User: The target is a nucleotidyltransferase domain-containing protein from Eubacteriales.

Target sequence: MPRHEYLKEKLPAVCHFFKNNERVLLALLFGSFGTPDMHFSSDIDIAVLLDEDISLMEELAISAELSILLGRDDIDLVLLRQAPVNVAYRALATGDIIYSRDPELVADFVEETLNLYLDFGLRLQEMDRDFDLSLKEAYGNGKW

Starting minibinder: MSKQSIKFIFEVMKLQQIYLKDKDPSKEFVKKSATNLKERIKSSGDHNDQALRMVQKLLKLVQ

Computed backbone of the complex, before any changes:
């Protein structure tokens, strides 16, 4: 079941908000909200691709508007262009699209993120073969 | 670019994530699924070089 089913009554207002901000290219729902792994303290994770970087004050303004539109104060906003590549990749690979436009720009970002993730992942994997075994022996490589 | 082209790109991304998460257990599933996706992209009538390039890279990765 897509995550947006749980927010379906609110999504038209959210989509209208994104449509009126022409810098927004893509919005995703991701994380555990609306999945079988959901628990009562799960935040609503929203990832947004903008056509340029924004300031912290602008980010907080978007987060506040989303909280008002969704009627919730547990919105976690991720700016895909400014996020670490592993976070951006996870949002893209596991998220549900709730708004998009300018598909060529979105496709370029997705391809770039995929390429960067593979490049860093392959290099880290080569470095980490022995290091990963060392961490498992020293710390049990626990799941947190 | 069409909505179908964007859907193809995200399908490639999701298959790649399955492979990177599970590696050997998912290898045959991802290889077969990506081969089918490549054919769907080629036959769509709205050829998207990005989606085709991305699925070809995934197929190379899972070899």
């Amino acid at each position: 079941m897509p995550r947006h089913e749980y927010l379906k009554e609110k999504l038209p207002a959210v989509c209208h908000f994104f449509k009126n901000n022409e810098r927004v290219l893509l919005a995703l729902l991701f994380g555990s909200f609306g999945t079988p792994d959901m628990h009562f303290s799960s935040d609503i994770d929203i990832a947004v691709l903008l056509d340029e970087d924004i300031s912290l004050m602008e980010e907080l303004a978007i987060s506040a508007e989303l909280s008002i539109l969704l009627g919730r104060d547990d919105i976690d906003l991720v700016l895909l262009r400014q996020a670490p590549v592993n976070v951006a990749y996870r949002a893209l690979a596991t998220g549900d699209i709730i708004y998009s436009r300018d598909p060529e720009l979105v496709a370029d970002f997705v391809e770039e993120t995929l390429n960067l993730y593979l490049d860093f992942g392959l290099r880290l994997q080569e470095m980490d073969r022995d290091f990963d075994l060392s961490l498992k022996e020293a710390y049990g490589n626990g799941k947190w | 670019m069409s909505k179908q082209s964007i859907k193809f790109i995200f399908e490639v991304m999701k298959l790649q994530q399955i492979y990177l998460k599970d590696k050997d257990p998912s290898k045959e599933f991802v290889k077969k699924s990506a081969t089918n996706l490549k054919e769907r992209i080629k036959s769509s009538g709205d050829h998207n070089d990005q989606a085709l390039r991305m699925v070809q890279k995934l197929l190379k990765l899972v070899q």

Model: All structures and changes in binding described here are computed, not measured.

User: What happens with Q to H at position 17 and K to E at position 21?

Model: The candidate is about as good a predicted binder as the start, which remains the current lead. The binder's H17 keeps target A93 and trades Y89 for T94, while E21 gains a salt bridge to target R90 and a hydrogen bond to Y117. Binder Q16 loses its hydrogen bond to Y89, perhaps offsetting those gains.

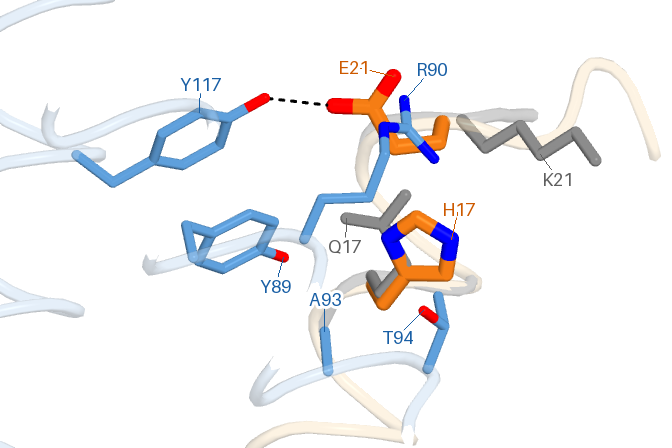
Q to H at 17 and K to E at 21 near target Y89, R90, A93, T94 and Y117, with old side chains gray, new ones orange and target residues blue. Throughout, dashed lines are the polar contacts of just the one model drawn; a bond that most other predictions lack is treated as absent in the text.

User: And M to H at position 54 with K to N at position 57?

Model: That gives a poorer predicted binder, and it is dropped. Binder M54 lies against target E111, and K57 hydrogen-bonds to N115 and touches L118. The replacements may lack the reach of these flexible chains, but the candidate cannot be placed reliably.

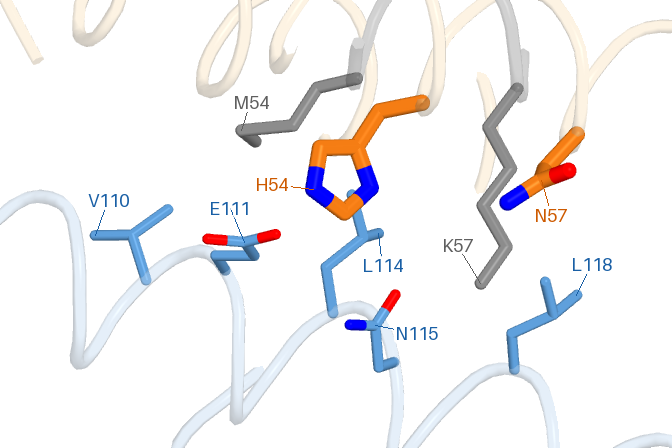
M to H at 54 and K to N at 57 near target E111, N115 and L118.

User: What about K to Q at both positions 3 and 57?

Model: Predicted binding is essentially unchanged, so neither is kept. Binder Q3 adds a hydrogen bond to target S100, and Q57 preserves the lysine's contacts with N115 and L118. Binder L61 reaches L118, while Q16 loses both L118 and its bond to Y89.

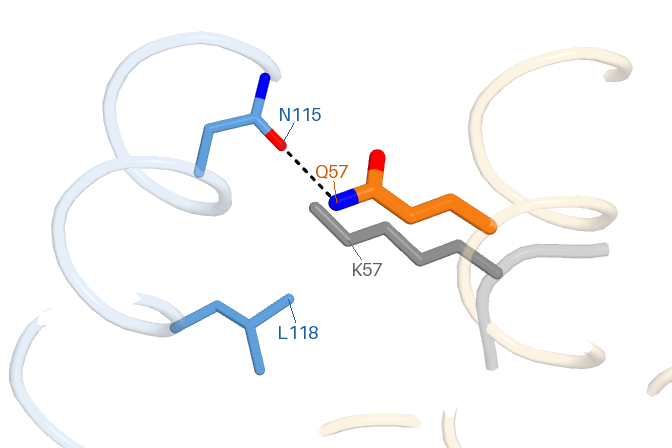
K to Q at 57 beside target N115 and L118.

User: K to R at position 14, with K to P at position 23?

Model: This is neither a better nor a poorer predicted binder, and the current lead stands. Binder K14 hydrogen-bonds to the target backbone at A93 and G95, whereas R14 holds only G95. The proline gives up a marginal contact with target Q125.

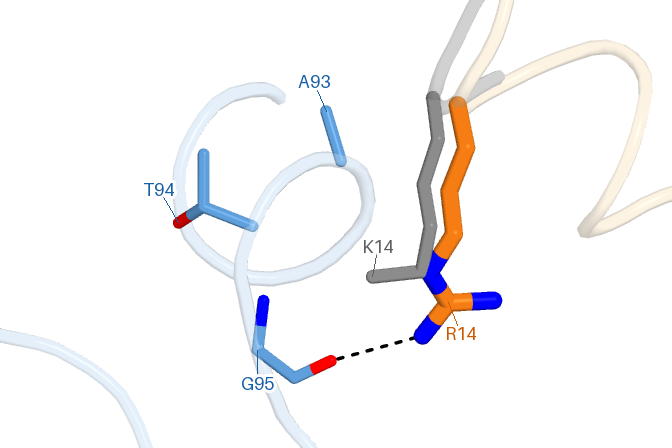
K to R at 14 beside target A93, T94 and G95.

User: How does F to W at position 10 fare with M to F at position 54?

Model: It is a poorer predicted binder and is set aside. Binder F10 sits in a hydrophobic patch formed by target L26, L92, I97 and V110. Tryptophan may be too large there, or phenylalanine may fit badly against target E111, but the modelled complex is too uncertain to say.

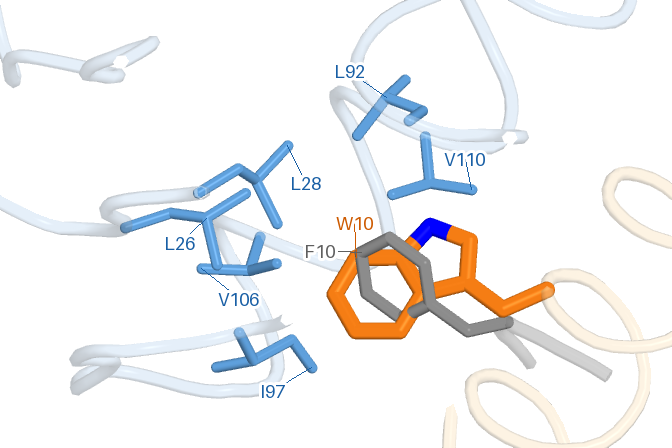
F to W at 10 among target L26, L92, I97 and V110.

User: Suppose K to R at position 14 comes with G to D at position 45?

Model: The result is a comparable predicted binder, with nothing carried forward. Binder R14 again keeps the backbone bond to target G95 and loses A93. Position 45, in a binder loop, stays clear of the target either way.

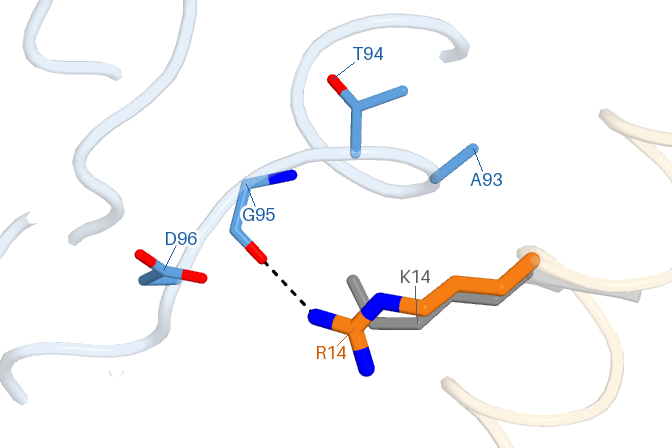
K to R at 14 beside target residues A93 to D96.

User: I to A at position 9 and V to I at position 12?

Model: Predicted binding is about level, though the candidate's placement is doubtful, and the current lead stays. Binder I9 rests on target A107 and V110, while V12 has no lasting contact. Alanine would cover less of that surface, so the known contacts do not explain the tie.

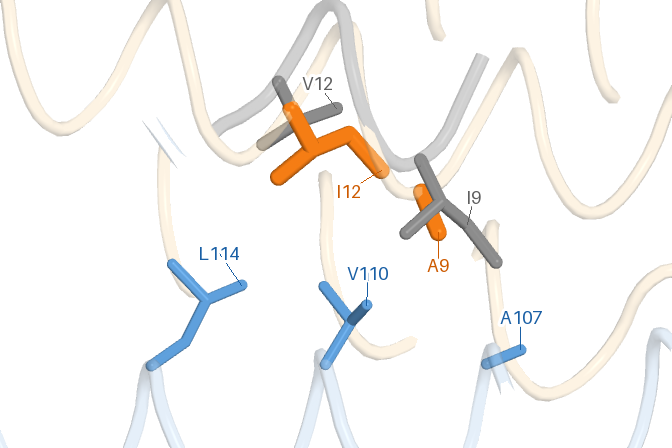
I to A at 9 and V to I at 12 near target A107, V110 and L114.

User: What comes of F to N at position 10 and L to Q at position 20?

Model: A poorer predicted binder, which is not kept. Binder F10 covers the hydrophobic patch, and L20 lies against target Y117 and L118. No dependable binding arrangement emerges, but polar amides plausibly suit these greasy surfaces less well.

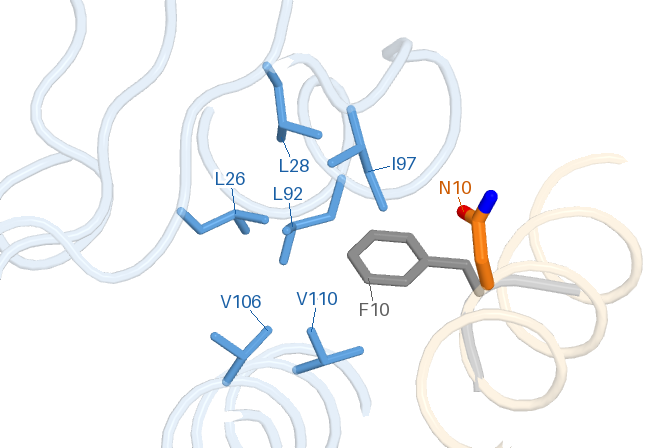
F to N at 10 near target L26, L92, I97 and V110, with the variant laid onto the earlier design's pose.

User: And I to L at position 6, Q to H at position 17 and F to Y at position 29?

Model: This is a far better predicted binder and becomes the current lead, with all three changes. Binder L6 touches target P103, V106 and A107, as isoleucine does, and neighbouring F10 now reaches V106 too. Binder H17 keeps Y89 and A93, adds T94 and hydrogen-bonds to Y89, which Q16 no longer does. Binder Y29 is off the interface. A closer fit along the first helix may explain the gain, but no single change can be credited, and H17 with E21 brings no improvement.

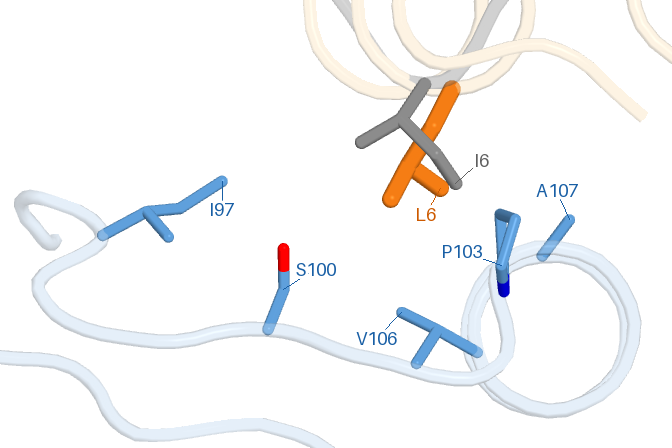
I to L at 6 beside target P103, V106 and A107.

User: What about F to D at position 10 with L to F at position 61?

Model: The candidate is a much poorer predicted binder and is discarded. Binder D10 loses all of the phenylalanine's hydrophobic contacts, while L6 slips off target V106 and A107, and I9 off A107. Binder F61 turns a faint contact with L118 into a fuller one and adds L122, apparently too little to repay a charge facing a nonpolar patch.

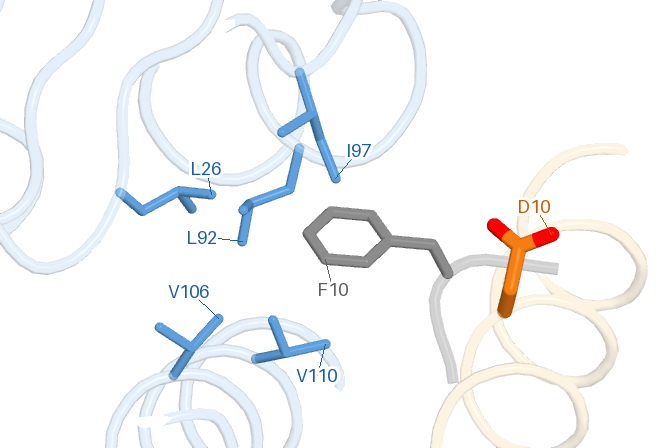
F to D at 10 near target L26, L92, I97, V106 and V110.

User: I to V at position 9, Q to Y at position 50 and K to I at position 57?

Model: Together they make a far poorer predicted binder, so the current lead holds. Binder V9 keeps target V110 but loses A107. Binder Q50 hydrogen-bonds to A107, D108 and E111, whereas Y50 only leans on E111, and I57 cannot form the lysine's bond to N115. With binder M54 also leaving E111, the third helix appears to loosen its grip.

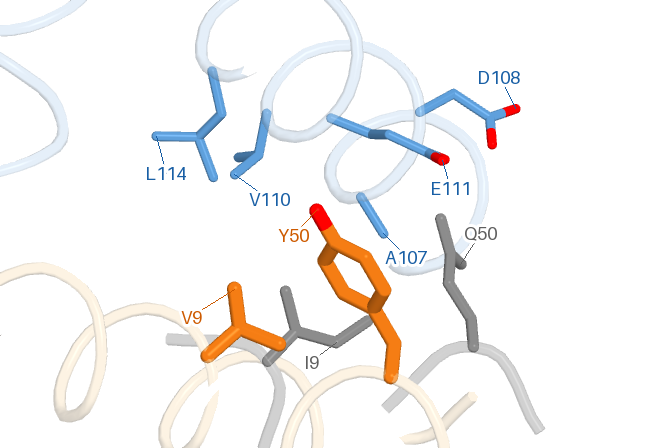
Q to Y at 50 and I to V at 9 near target A107, D108, V110 and E111.

User: How about M to Y at position 1, Q to W at position 16 and H to I at position 17?

Model: Again the predicted binder is far poorer, and none is retained. In the current lead, M1 lies over target P103, E104 and A107, Q16 touches L118, and H17 hydrogen-bonds to Y89. Isoleucine cannot make that bond and the larger rings may crowd the interface, though no trustworthy structure confirms this.

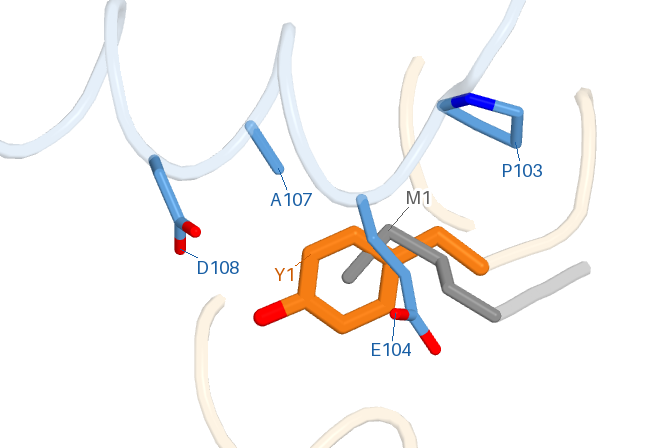
M to Y at 1 near target P103, E104, A107 and D108.

User: L to I at position 6 and R to E at position 53?

Model: This pair yields a much poorer predicted binder and is left behind. Binder R53 forms a salt bridge with target E111, so glutamate would turn attraction into repulsion. Isoleucine at 6 fits against P103, V106 and A107 in the starting design, making the charge reversal the likelier cause, although the candidate's position is unresolved.

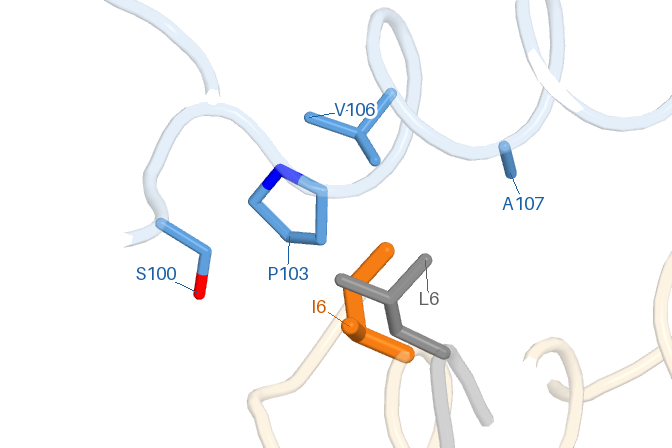
L to I at 6 near target P103, V106 and A107.

User: What of M to K at position 1, H to Q at position 17 and Q to N at position 50?

Model: It is a poorer predicted binder, so the current lead is unchanged. Binder K1 loses the methionine's hold on target P103, E104 and A107, and Q17 retains only A93. Binder N50 still hydrogen-bonds to D108 and E111, but not to the A107 backbone. Binder F10 also leaves L26 and V106, suggesting that the first helix sits less snugly.

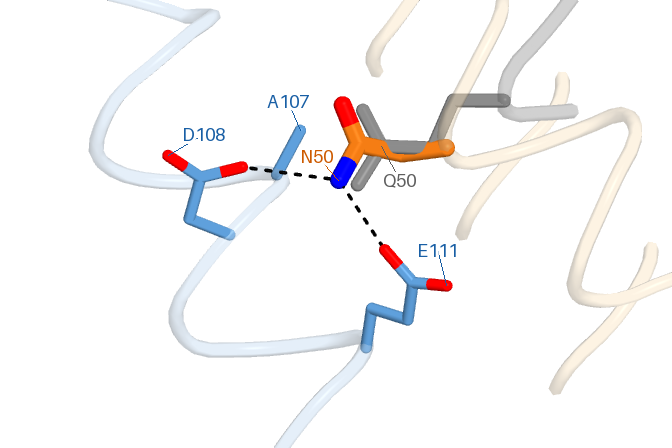
Q to N at 50 beside target A107, D108 and E111.

User: And K to R at position 14 with Q to I at position 50?

Model: The candidate is a better predicted binder, and both changes enter the current lead. Binder R14 loses target A93 but keeps the G95 backbone bond, touches T94 and forms a salt bridge with D96. Binder I50 replaces hydrogen bonds with close contact against A107, D108 and E111, so polarity seems unnecessary there. R14 brings no gain in its earlier pairings, but it lacks the salt bridge in those, so either change may contribute.

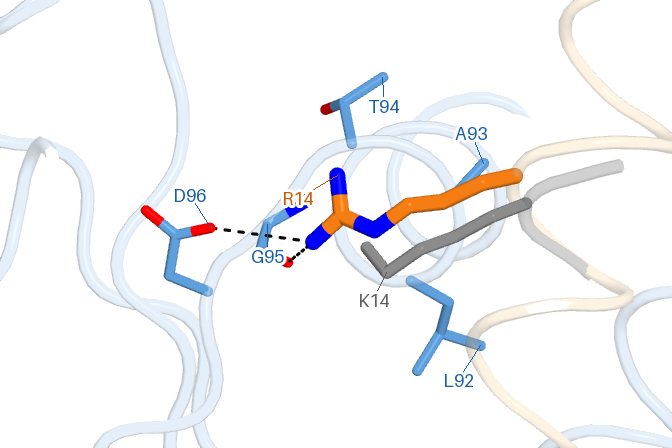
K to R at 14 beside target T94, G95 and D96.

User: K to Q at position 3 and L to M at position 61?

Model: These give a better predicted binder, which takes over as the current lead. Neither old residue contacts the target steadily, whereas binder Q3 hydrogen-bonds to target S100 and M61 settles against L118. Both extend the edges of the interface, though the same Q3 bond brings no net gain alongside Q57.

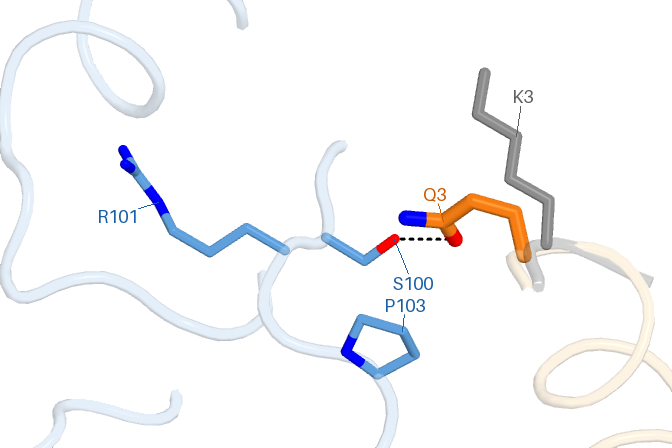
K to Q at 3 beside target S100, R101 and P103.

User: What happens with V to A at position 12 and I to M at position 41?

Model: The predicted binder is far poorer, and neither change is kept. Neither binder position contacts the target steadily before or after, yet the binder docks differently. Contacts do not explain this; the changes may disturb how its helices fit together.

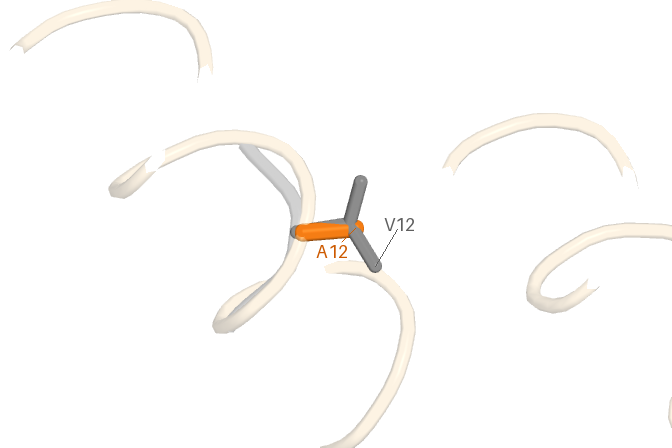
V to A at 12, with the old binder laid onto the new pose and no target residue close enough to draw.

User: Which design is best overall, and what does this target want?

Model: The best carries Q3, L6, R14, H17, Y29, I50 and M61. It is a far better predicted binder than the start, with a confidently modelled interface.

Final sequence: MSQQSLKFIFEVMRLQHIYLKDKDPSKEYVKKSATNLKERIKSSGDHNDIALRMVQKLLKMVQ

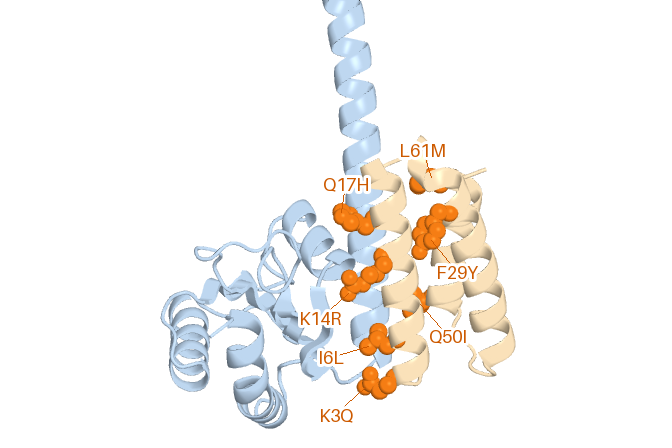
The final complex, with the target pale blue, the binder pale orange and side chains that differ from the start as orange spheres.

The predictions favor a hydrophobic face on the binder's first helix: L6 and I9 around target A107, F10 in the L26, L92 and I97 patch, M13 between Y89 and L114, and L20 by Y117 and L118. Polar partners border it, with Q3 at target S100, R14 at G95 and D96, and H17 at Y89. On the third helix they favor compact, nonpolar I50, a positive charge at 53 facing target E111, a long hydrogen-bonding chain at 57 for N115, and flexible methionines at 54 and 61.

Since the changes come in groups, the cautions are inferences. The predictions disfavor polar or larger residues at binder position 10, rings at 50 and 54, an acid at 53, and replacing M1 or H17. They also favor leaving V12 and I41 in place, even though both lie off the interface.